# Mutating an antibody Fv against a fimbrial chaperone

The target is a fimbrial chaperone from Enterobacterales, possibly a single domain of it: MTWHQEGALRIKAINPTPYYITYNKISVGQDKQLTPVEQSGMIAPFSSKIFSLKEKPILTNKVTWVVVNDYGGYQQGESTLE

The starting Fv, with VH and VL each numbered sequentially: VH: QVQLQESGPGLVKPSQTLSLTCTVSAYSISNGYSWNWIRQHPGKGLEWIGYIFDDGETYYNPSLKSRVTISRDTSKNQFSLKLSSVTAADTAVYYCARGLFSYKKQSWGQGTTLTVSS VL: DIQMTQSPSSLSASVGDRVTITCRASQNIYNYLAWYQQKPGKVPKPLIYSASNLQSGVPSRFSGSGSGTDFTLTISSLQPEDVATYFCHQAYDDTLTFGAGTKLELK

The predicted pose of the binder on its target:
Amino acid sequence: MTWHQEGALRIKAINPTPYYITYNKISVGQDKQLTPVEQSGMIAPFSSKIFSLKEKPILTNKVTWVVVNDYGGYQQGESTLE
Amino acid sequence: QVQLQESGPGLVKPSQTLSLTCTVSAYSISNGYSWNWIRQHPGKGLEWIGYIFDDGETYYNPSLKSRVTISRDTSKNQFSLKLSSVTAADTAVYYCARGLFSYKKQSWGQGTTLTVSS
Amino acid sequence: DIQMTQSPSSLSASVGDRVTITCRASQNIYNYLAWYQQKPGKVPKPLIYSASNLQSGVPSRFSGSGSGTDFTLTISSLQPEDVATYFCHQAYDDTLTFGAGTKLELK
């Protein structure tokens, strides 16, 4: 997964894997400086998806996310926002 | 490392359309980032012209919007600038650049001089 | 459009001097401010991103400060290789405005 800043209020996630990836939460930033996307969602295999923000984030070099695993549990992580 | 190279005619007559192409190597223009055109008039500052996203959506500088078209050819990994109805005021060095929102992964071409003259 | 006003338009300073260049945005841009260095005949080079973060390989004598509308680039001890034009740039909105530049020369 790679994450790209693609406009003032747009980020793009690129899924290079053969698996569906379902995000329960996506935010730009980390810790206490999170700016959530308007609507999270699922990214199909070998595809990309645009996520929109309502406001500009203060901290802009990270994406913090929560994925839904195959058992309905949650796993949190972070990635670089390029 | 991603590399960007501008190409174009060098000289354009007034009232004609300026056409420039940026050729990108070692990175696909369909794989993230904004793909930008910027110009610099002789002895002056930088002016952002516009960008095309990796999905083909375009945004233009409002002062130039009526004369600017940015397009892409994904099969050649190129994106292009057309500026119509040029005058001597459009004489500048033109740069292409990846990712003006993404300072850590930003890359610039070397620039190409375009002169508008009779 | 967000206007970016740089000051001064030019300055001369001696080696070892502390140099301060300012940039003011016409509206709150938070920390969405970058500084570029352009040496004569060269392409612009990013120096500072997010108002205060140094790009990799930039000497520690360069620093950036400010948020909101008022921003400062500081060179703590000017070196001869710092002769250049310096630009600020906002990436807060999709108009991506540059400042007009500050030309820095040696006395």

All structures and outcomes here come from computational prediction of the binding interface, not from measurement.

## Design 1: VH Y103P

VH Y103P replaces a CDR-H3 tyrosine that has no steady contact with the target. The mutation is predicted to be harmless but brings no gain, so the starting Fv remains the parent sequence.

The proline makes no steady contact either. Elsewhere, VL Tyr30 and Asn31 settle against target Ile58 and Leu59, while VH Tyr33 stops packing on target Glu82. These shifts may cancel out.

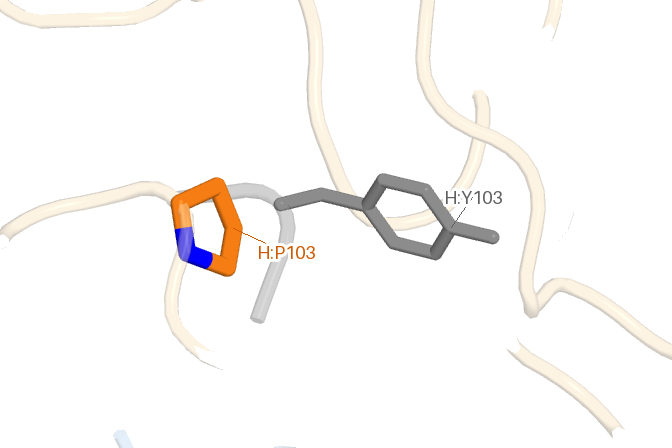
Close-up of VH Y103P, with the old side chain gray and the new one orange; target residues, blue in the close-ups, are too distant to be drawn. Here and below, any dashes link polar atoms that lie close in one sampled model; the text follows the consensus of the predictions, so the two can differ.

## Design 2: VH D55E and VL S50M

VH D55E lengthens a CDR-H2 aspartate that forms a salt bridge with target Arg10. VL S50M replaces a CDR-L2 serine that only grazes target Thr60. Together they are predicted to be harmful, and neither is kept.

The Fv has no reliable placement on the target, so there are no contacts to explain the result or implicate either mutation.

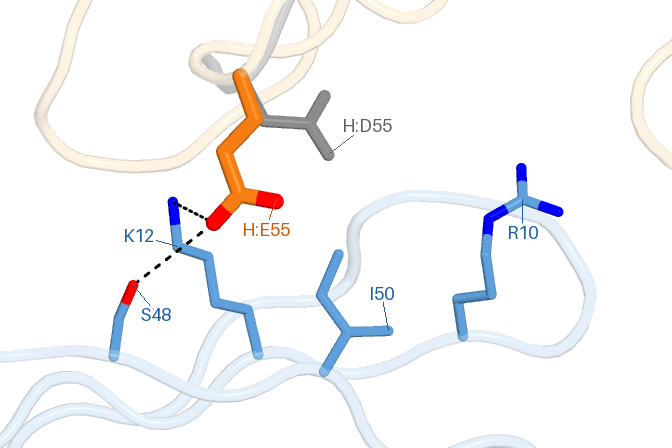
VH D55E, shown with target Arg10, Lys12, Ser48 and Ile50.

## Design 3: VL S50M and D94Y

VL S50M, at the serine near target Thr60, now accompanies VL D94Y in CDR-L3, where the aspartate hydrogen-bonds to the backbone of target Ala8. This pair is predicted to be harmful, and the parent sequence stands.

Again the binding mode is uncertain. Both mutations add bulk, but the cause cannot be traced.

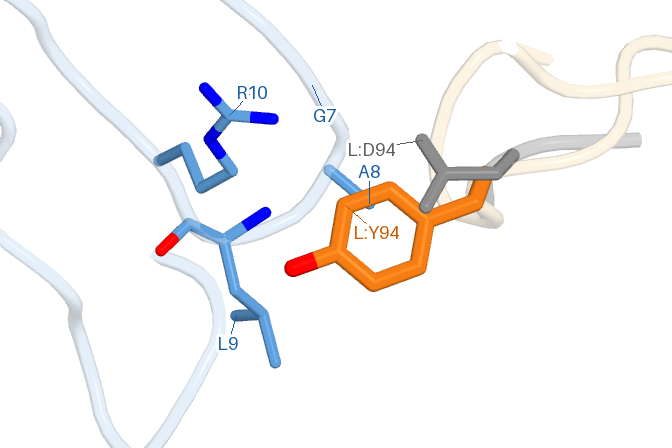
VL D94Y laid onto the earlier design's pose, with target Gly7, Ala8, Leu9 and Arg10.

## Design 4: VH D55E and VL Y30L

VH D55E again alters the partner of target Arg10, while VL Y30L replaces a CDR-L1 tyrosine with no steady contact. The combination is predicted to be very helpful and becomes the parent sequence.

VH Glu55 packs and forms a salt bridge with target Lys12, although it also lies near the like-charged Glu6. VL Leu30 packs against target Lys56 and Ile58. Other contacts appear too: VH Lys105 pairs with target Glu82, VL Asn31 meets target Leu59, and VL Tyr32 meets target Ala8.

The costs are hydrogen bonds from VH Tyr33 to target Glu6 and from VL Asp94 to target Ala8, plus VH Phe53's packing on target Arg10. Glutamate's longer reach and leucine's nonpolar fit could both contribute, and their effects cannot be separated.

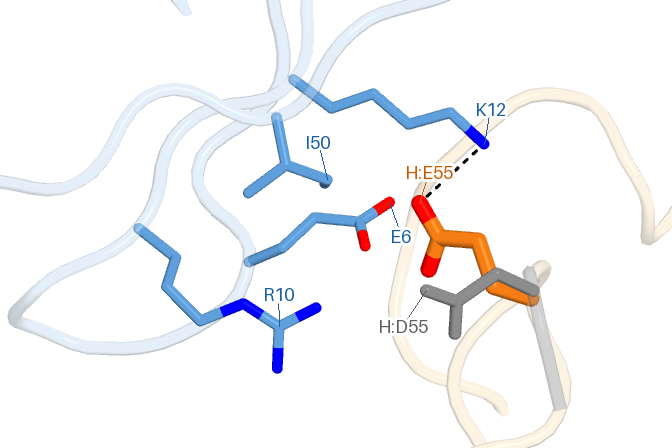
VH D55E among target Glu6, Arg10, Lys12 and Ile50.

## Design 5: VL Y32F

VL Y32F removes the hydroxyl from a CDR-L1 tyrosine that packs on target Ala8 and Leu59 and hydrogen-bonds to the backbone of Pro57. This one mutation is predicted to be very harmful and is discarded.

The Fv shifts, leaving the phenylalanine against target Gln5, Gly7 and Ala8. VH Tyr51 and Tyr59 reach target Arg10, and VH Phe53 reaches target Ile50, but VH Tyr33 loses its hold on target His4 and Glu82. The hydroxyl's bond to the target backbone probably helps anchor the whole orientation.

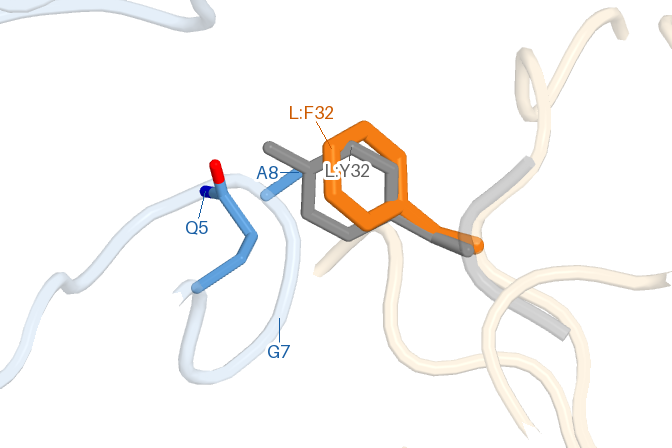
VL Y32F with the old binder laid onto the new pose, beside target Gln5, Gly7 and Ala8.

## Design 6: VL L30F and N31D

VL L30F enlarges the leucine resting on target Lys56 and Ile58. VL N31D replaces an asparagine that packs on target Leu59 and hydrogen-bonds to its backbone. The prediction is that the pair is very harmful, so both are dropped.

No dependable pose emerges. Aspartate lacks asparagine's hydrogen-bond donor and puts a charge beside a nonpolar residue, which may be costly, though the phenylalanine could also be responsible.

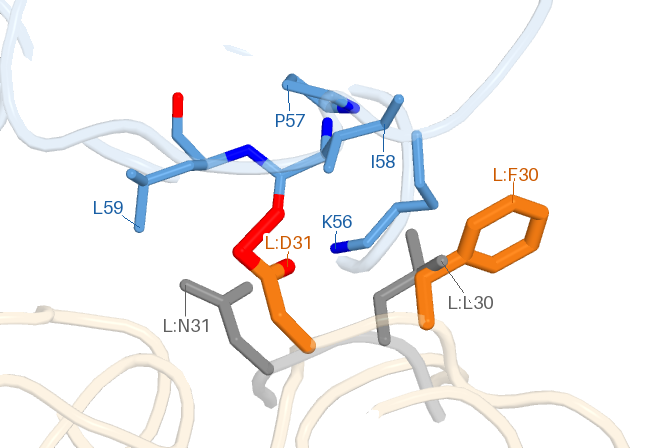
VL N31D and L30F alongside target Lys56, Pro57, Ile58 and Leu59.

## Design 7: VH G32N and E55R

VH G32N adds a side chain in CDR-H1, where glycine lightly brushes target His4, Glu6 and Ile14. VH E55R reverses the charge that pairs with target Lys12. These mutations are predicted to be harmful together and are not retained.

VH Asn32 packs and hydrogen-bonds with target His4. VH Arg55 bridges to target Glu6 and touches Ile50, but sits near the positive Arg10. Meanwhile, VH Tyr33 loses packing on target His4 and Glu82, as does VH Asp54 on target Lys12. The new contacts seem not to repay those displaced.

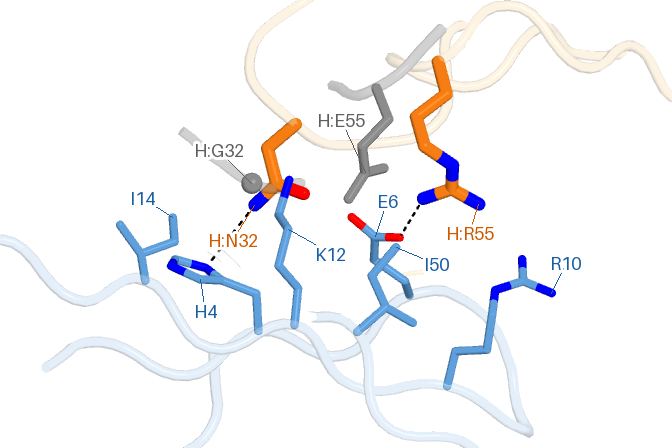
VH E55R and G32N with target His4, Glu6, Arg10, Lys12, Ile14 and Ile50.

## Design 8: VH Y33L and VL N31W

VH Y33L replaces the CDR-H1 tyrosine that packs on target His4 and Glu82 and hydrogen-bonds to the latter. VL N31W replaces the asparagine bonded to target Leu59. The design is predicted to be very harmful to binding, and the parent sequence is unchanged.

The model cannot place this Fv with confidence. Each mutation removes a hydrogen-bonding group that was in use, so either might account for the loss.

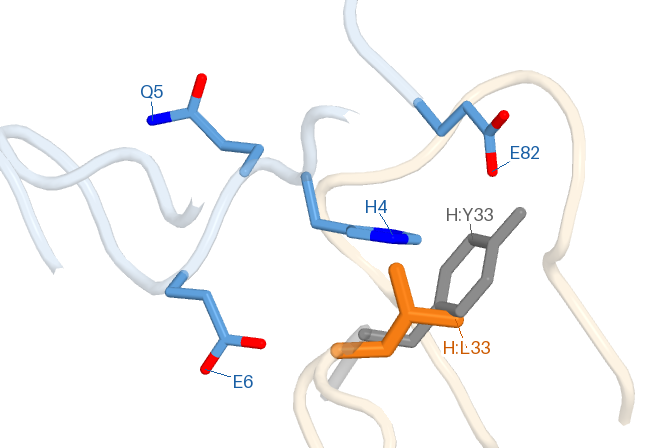
VH Y33L next to target His4, Gln5, Glu6 and Glu82.

## Design 9: VH S102H and VL Y92F

VH S102H changes a CDR-H3 serine that hydrogen-bonds to the backbone of target Glu82. VL Y92F changes a CDR-L3 tyrosine that packs on target Lys56 and bonds to it through its own backbone. The predicted effect is harmful, and neither mutation goes forward.

VL Phe92 preserves both interactions. VH His102 packs on target Leu59 instead of bonding to Glu82, and VL Leu30 loses target Ile58. The missing serine bond is a plausible cause, though it is not tested alone.

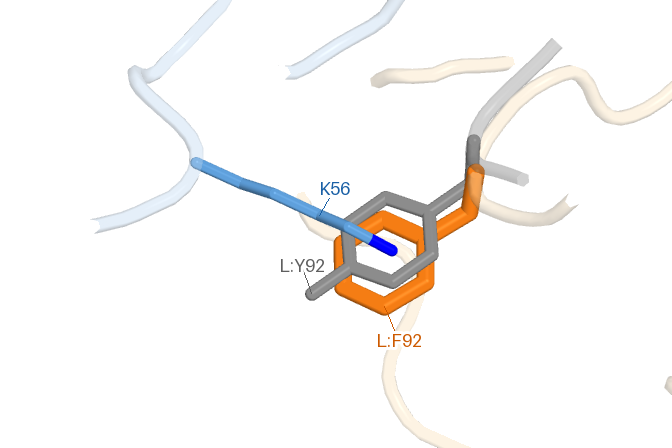
VL Y92F beside target Lys56.

## Design 10: VH E55Y and VL N31W

VH E55Y removes the charge paired with target Lys12, and VL N31W removes the amide bonded to target Leu59. Predicted to be very harmful, the pair is set aside.

VH Tyr55 packs on target Ile50 and VL Trp31 on target Ile58, without the former polar interactions. VL Leu30 loses target Lys56 and Ile58, and VL Tyr32 loses target Ala8 while gaining Lys56. VH Tyr33 and Phe53 pick up target Glu6 and Gly7, respectively. Aromatic packing appears a poor exchange for the salt bridge and hydrogen bond.

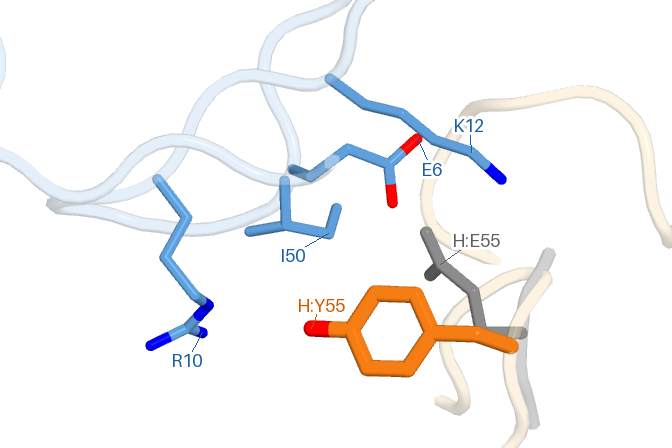
VH E55Y near target Glu6, Arg10, Lys12 and Ile50.

## Design 11: VH S30K and VL Y92E

VH S30K replaces a CDR-H1 serine in marginal contact with target Lys12. VL Y92E replaces the ring that packs on target Lys56. This combination is predicted to be very harmful and is left behind.

With no trustworthy pose, the reasons are speculative. The new lysine may repel target Lys12, while glutamate, despite complementing the charge of target Lys56, offers it no ring to lie against.

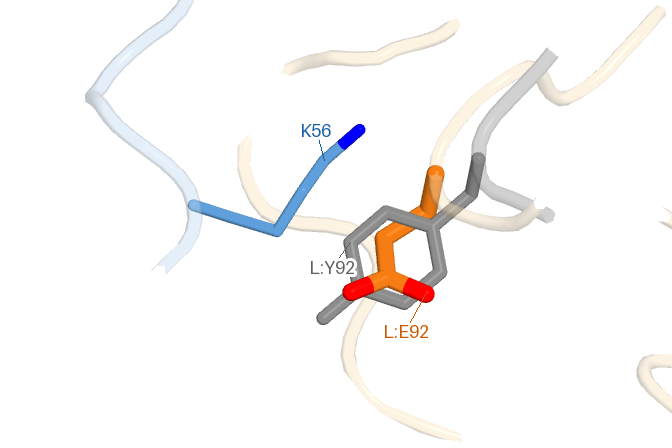
VL Y92E shown with target Lys56.

## Design 12: VH E55Y and VL Y32S

VH E55Y again replaces the partner of target Lys12. VL Y32S shortens the tyrosine contacting target Ala8, Pro57 and Leu59. The two are predicted to be very harmful, leaving the parent sequence in place.

The complex has no well-defined arrangement. Serine keeps a hydroxyl but is probably too short to reach target Pro57, and the loss of charge at VH position 55 may add to the damage.

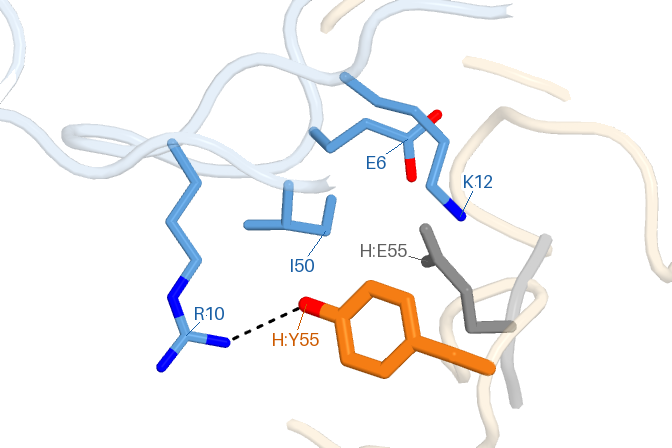
VH E55Y with target Glu6, Arg10, Lys12 and Ile50 around it.

## Design 13: VL Y32L

VL Y32L puts an aliphatic side chain where tyrosine packs on target Ala8 and Leu59 and bonds to Pro57. On its own it is predicted to be very harmful, and tyrosine stays.

No convincing pose is found. Taken with the phenylalanine and serine variants, this suggests that the position needs a hydroxyl held out at the end of a ring.

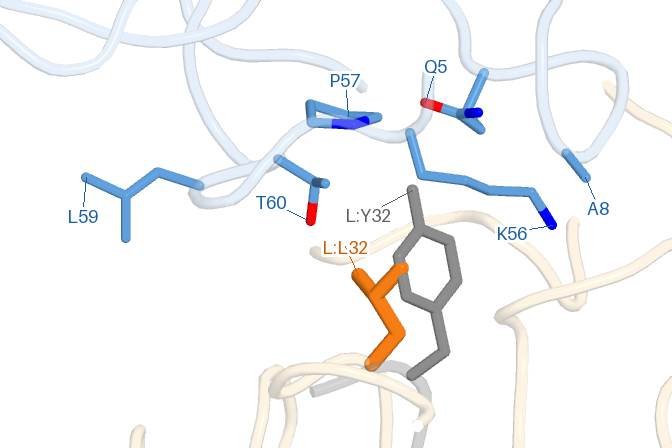
VL Y32L among target Gln5, Ala8, Lys56, Pro57, Leu59 and Thr60.

## Design 14: VL S50M

VL S50M is now made alone, at a serine that packs on target Leu59 in the parent sequence. It is predicted to be helpful and is carried forward.

Methionine keeps target Leu59 and extends to Thr60 and Asn61, although VL Leu30 loses target Lys56 and Ile58. The long, flexible side chain probably covers this loop better than serine. Its poor showing in designs 2 and 3 may reflect the accompanying mutations or the earlier background.

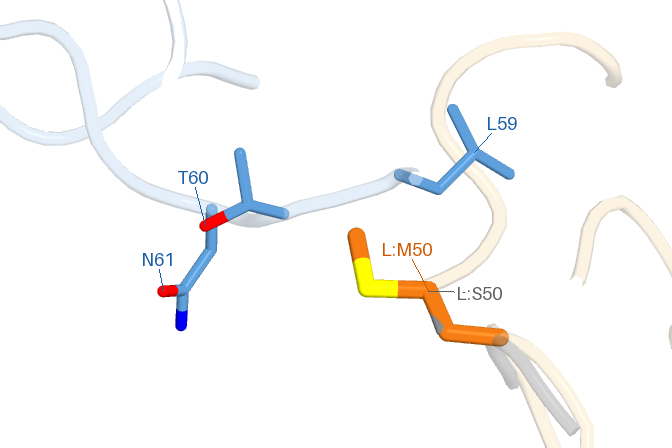
VL S50M against target Leu59, Thr60 and Asn61.

## Design 15: VH Y103P and VL D94Y

VH Y103P replaces a tyrosine that now packs on target Leu59. VL D94Y replaces an aspartate that no longer makes steady contact. The pair is predicted to be helpful, and both mutations join the parent sequence.

VH Pro103 nestles among target Gln5, Leu59, Thr60, Asn61, Leu81 and Glu82. VL Tyr94 packs on target Gly7 and hydrogen-bonds to the backbone of Glu6. VH Glu55 adds a salt bridge to target Arg10 but stops packing on Lys12, and VH Lys105 loses its salt bridge to target Glu82.

Compact proline may fit this spot more closely, while tyrosine may reach backbone that aspartate cannot. Neither can be credited alone. Both appeared earlier without benefit, which suggests that context matters.

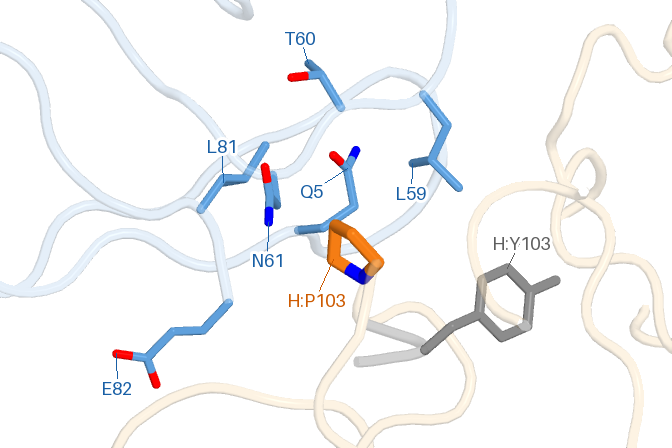
VH Y103P with the old binder laid onto the new pose, among target Gln5, Leu59, Thr60, Asn61, Leu81 and Glu82.

## What the predictions favor

Design 15 is the best overall, with a confidently modelled interface and a large predicted improvement over the start. It carries VH D55E and Y103P with VL Y30L, S50M and D94Y: VH: QVQLQESGPGLVKPSQTLSLTCTVSAYSISNGYSWNWIRQHPGKGLEWIGYIFDEGETYYNPSLKSRVTISRDTSKNQFSLKLSSVTAADTAVYYCARGLFSPKKQSWGQGTTLTVSS VL: DIQMTQSPSSLSASVGDRVTITCRASQNILNYLAWYQQKPGKVPKPLIYMASNLQSGVPSRFSGSGSGTDFTLTISSLQPEDVATYFCHQAYDYTLTFGAGTKLELK

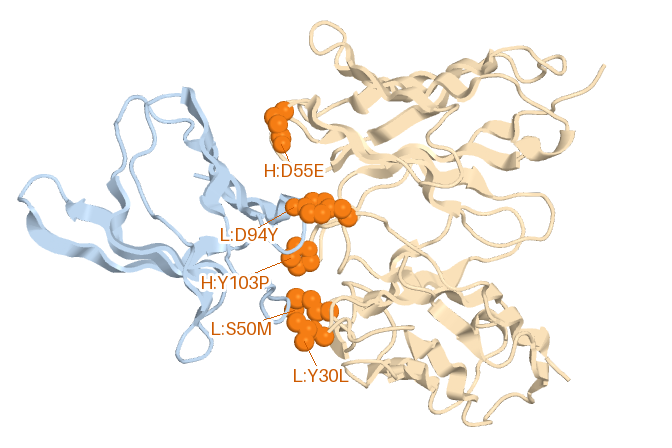
The final complex, with the target pale blue, the binder pale orange and the side chains that differ from the start as orange spheres.

Along the target loop from Lys56 to Asn61, the predictions favor backbone hydrogen bonds combined with close packing. The clearest requirement is VL Tyr32, bonded to target Pro57. VL Asn31 and Met50 cover target Leu59, and an aromatic ring at VL position 92 lies on target Lys56. VL Leu30 arrives with a large gain but ends without steady contact, so its role is uncertain.

At target Arg10 and Lys12, the models favor the acidic cluster of VH Asp54, Glu55 and Glu57, despite the nearby target Glu6. VH Tyr33 holds target His4 and Glu82, and compact VH Pro103 sits between the target's Leu59 loop and its C-terminal residues. VH Phe53, VH Phe101 and VL Tyr94 supply rings against target Glu6 and Gly7.

The predictions argue most directly against replacing VL Tyr32. With less certainty, since these mutations come in pairs, they also disfavor positive or aromatic residues at VH position 55, a lysine at VH position 30, an acid at VL position 92, and giving up the hydrogen bonds of VH Tyr33, VH Ser102 or VL Asn31.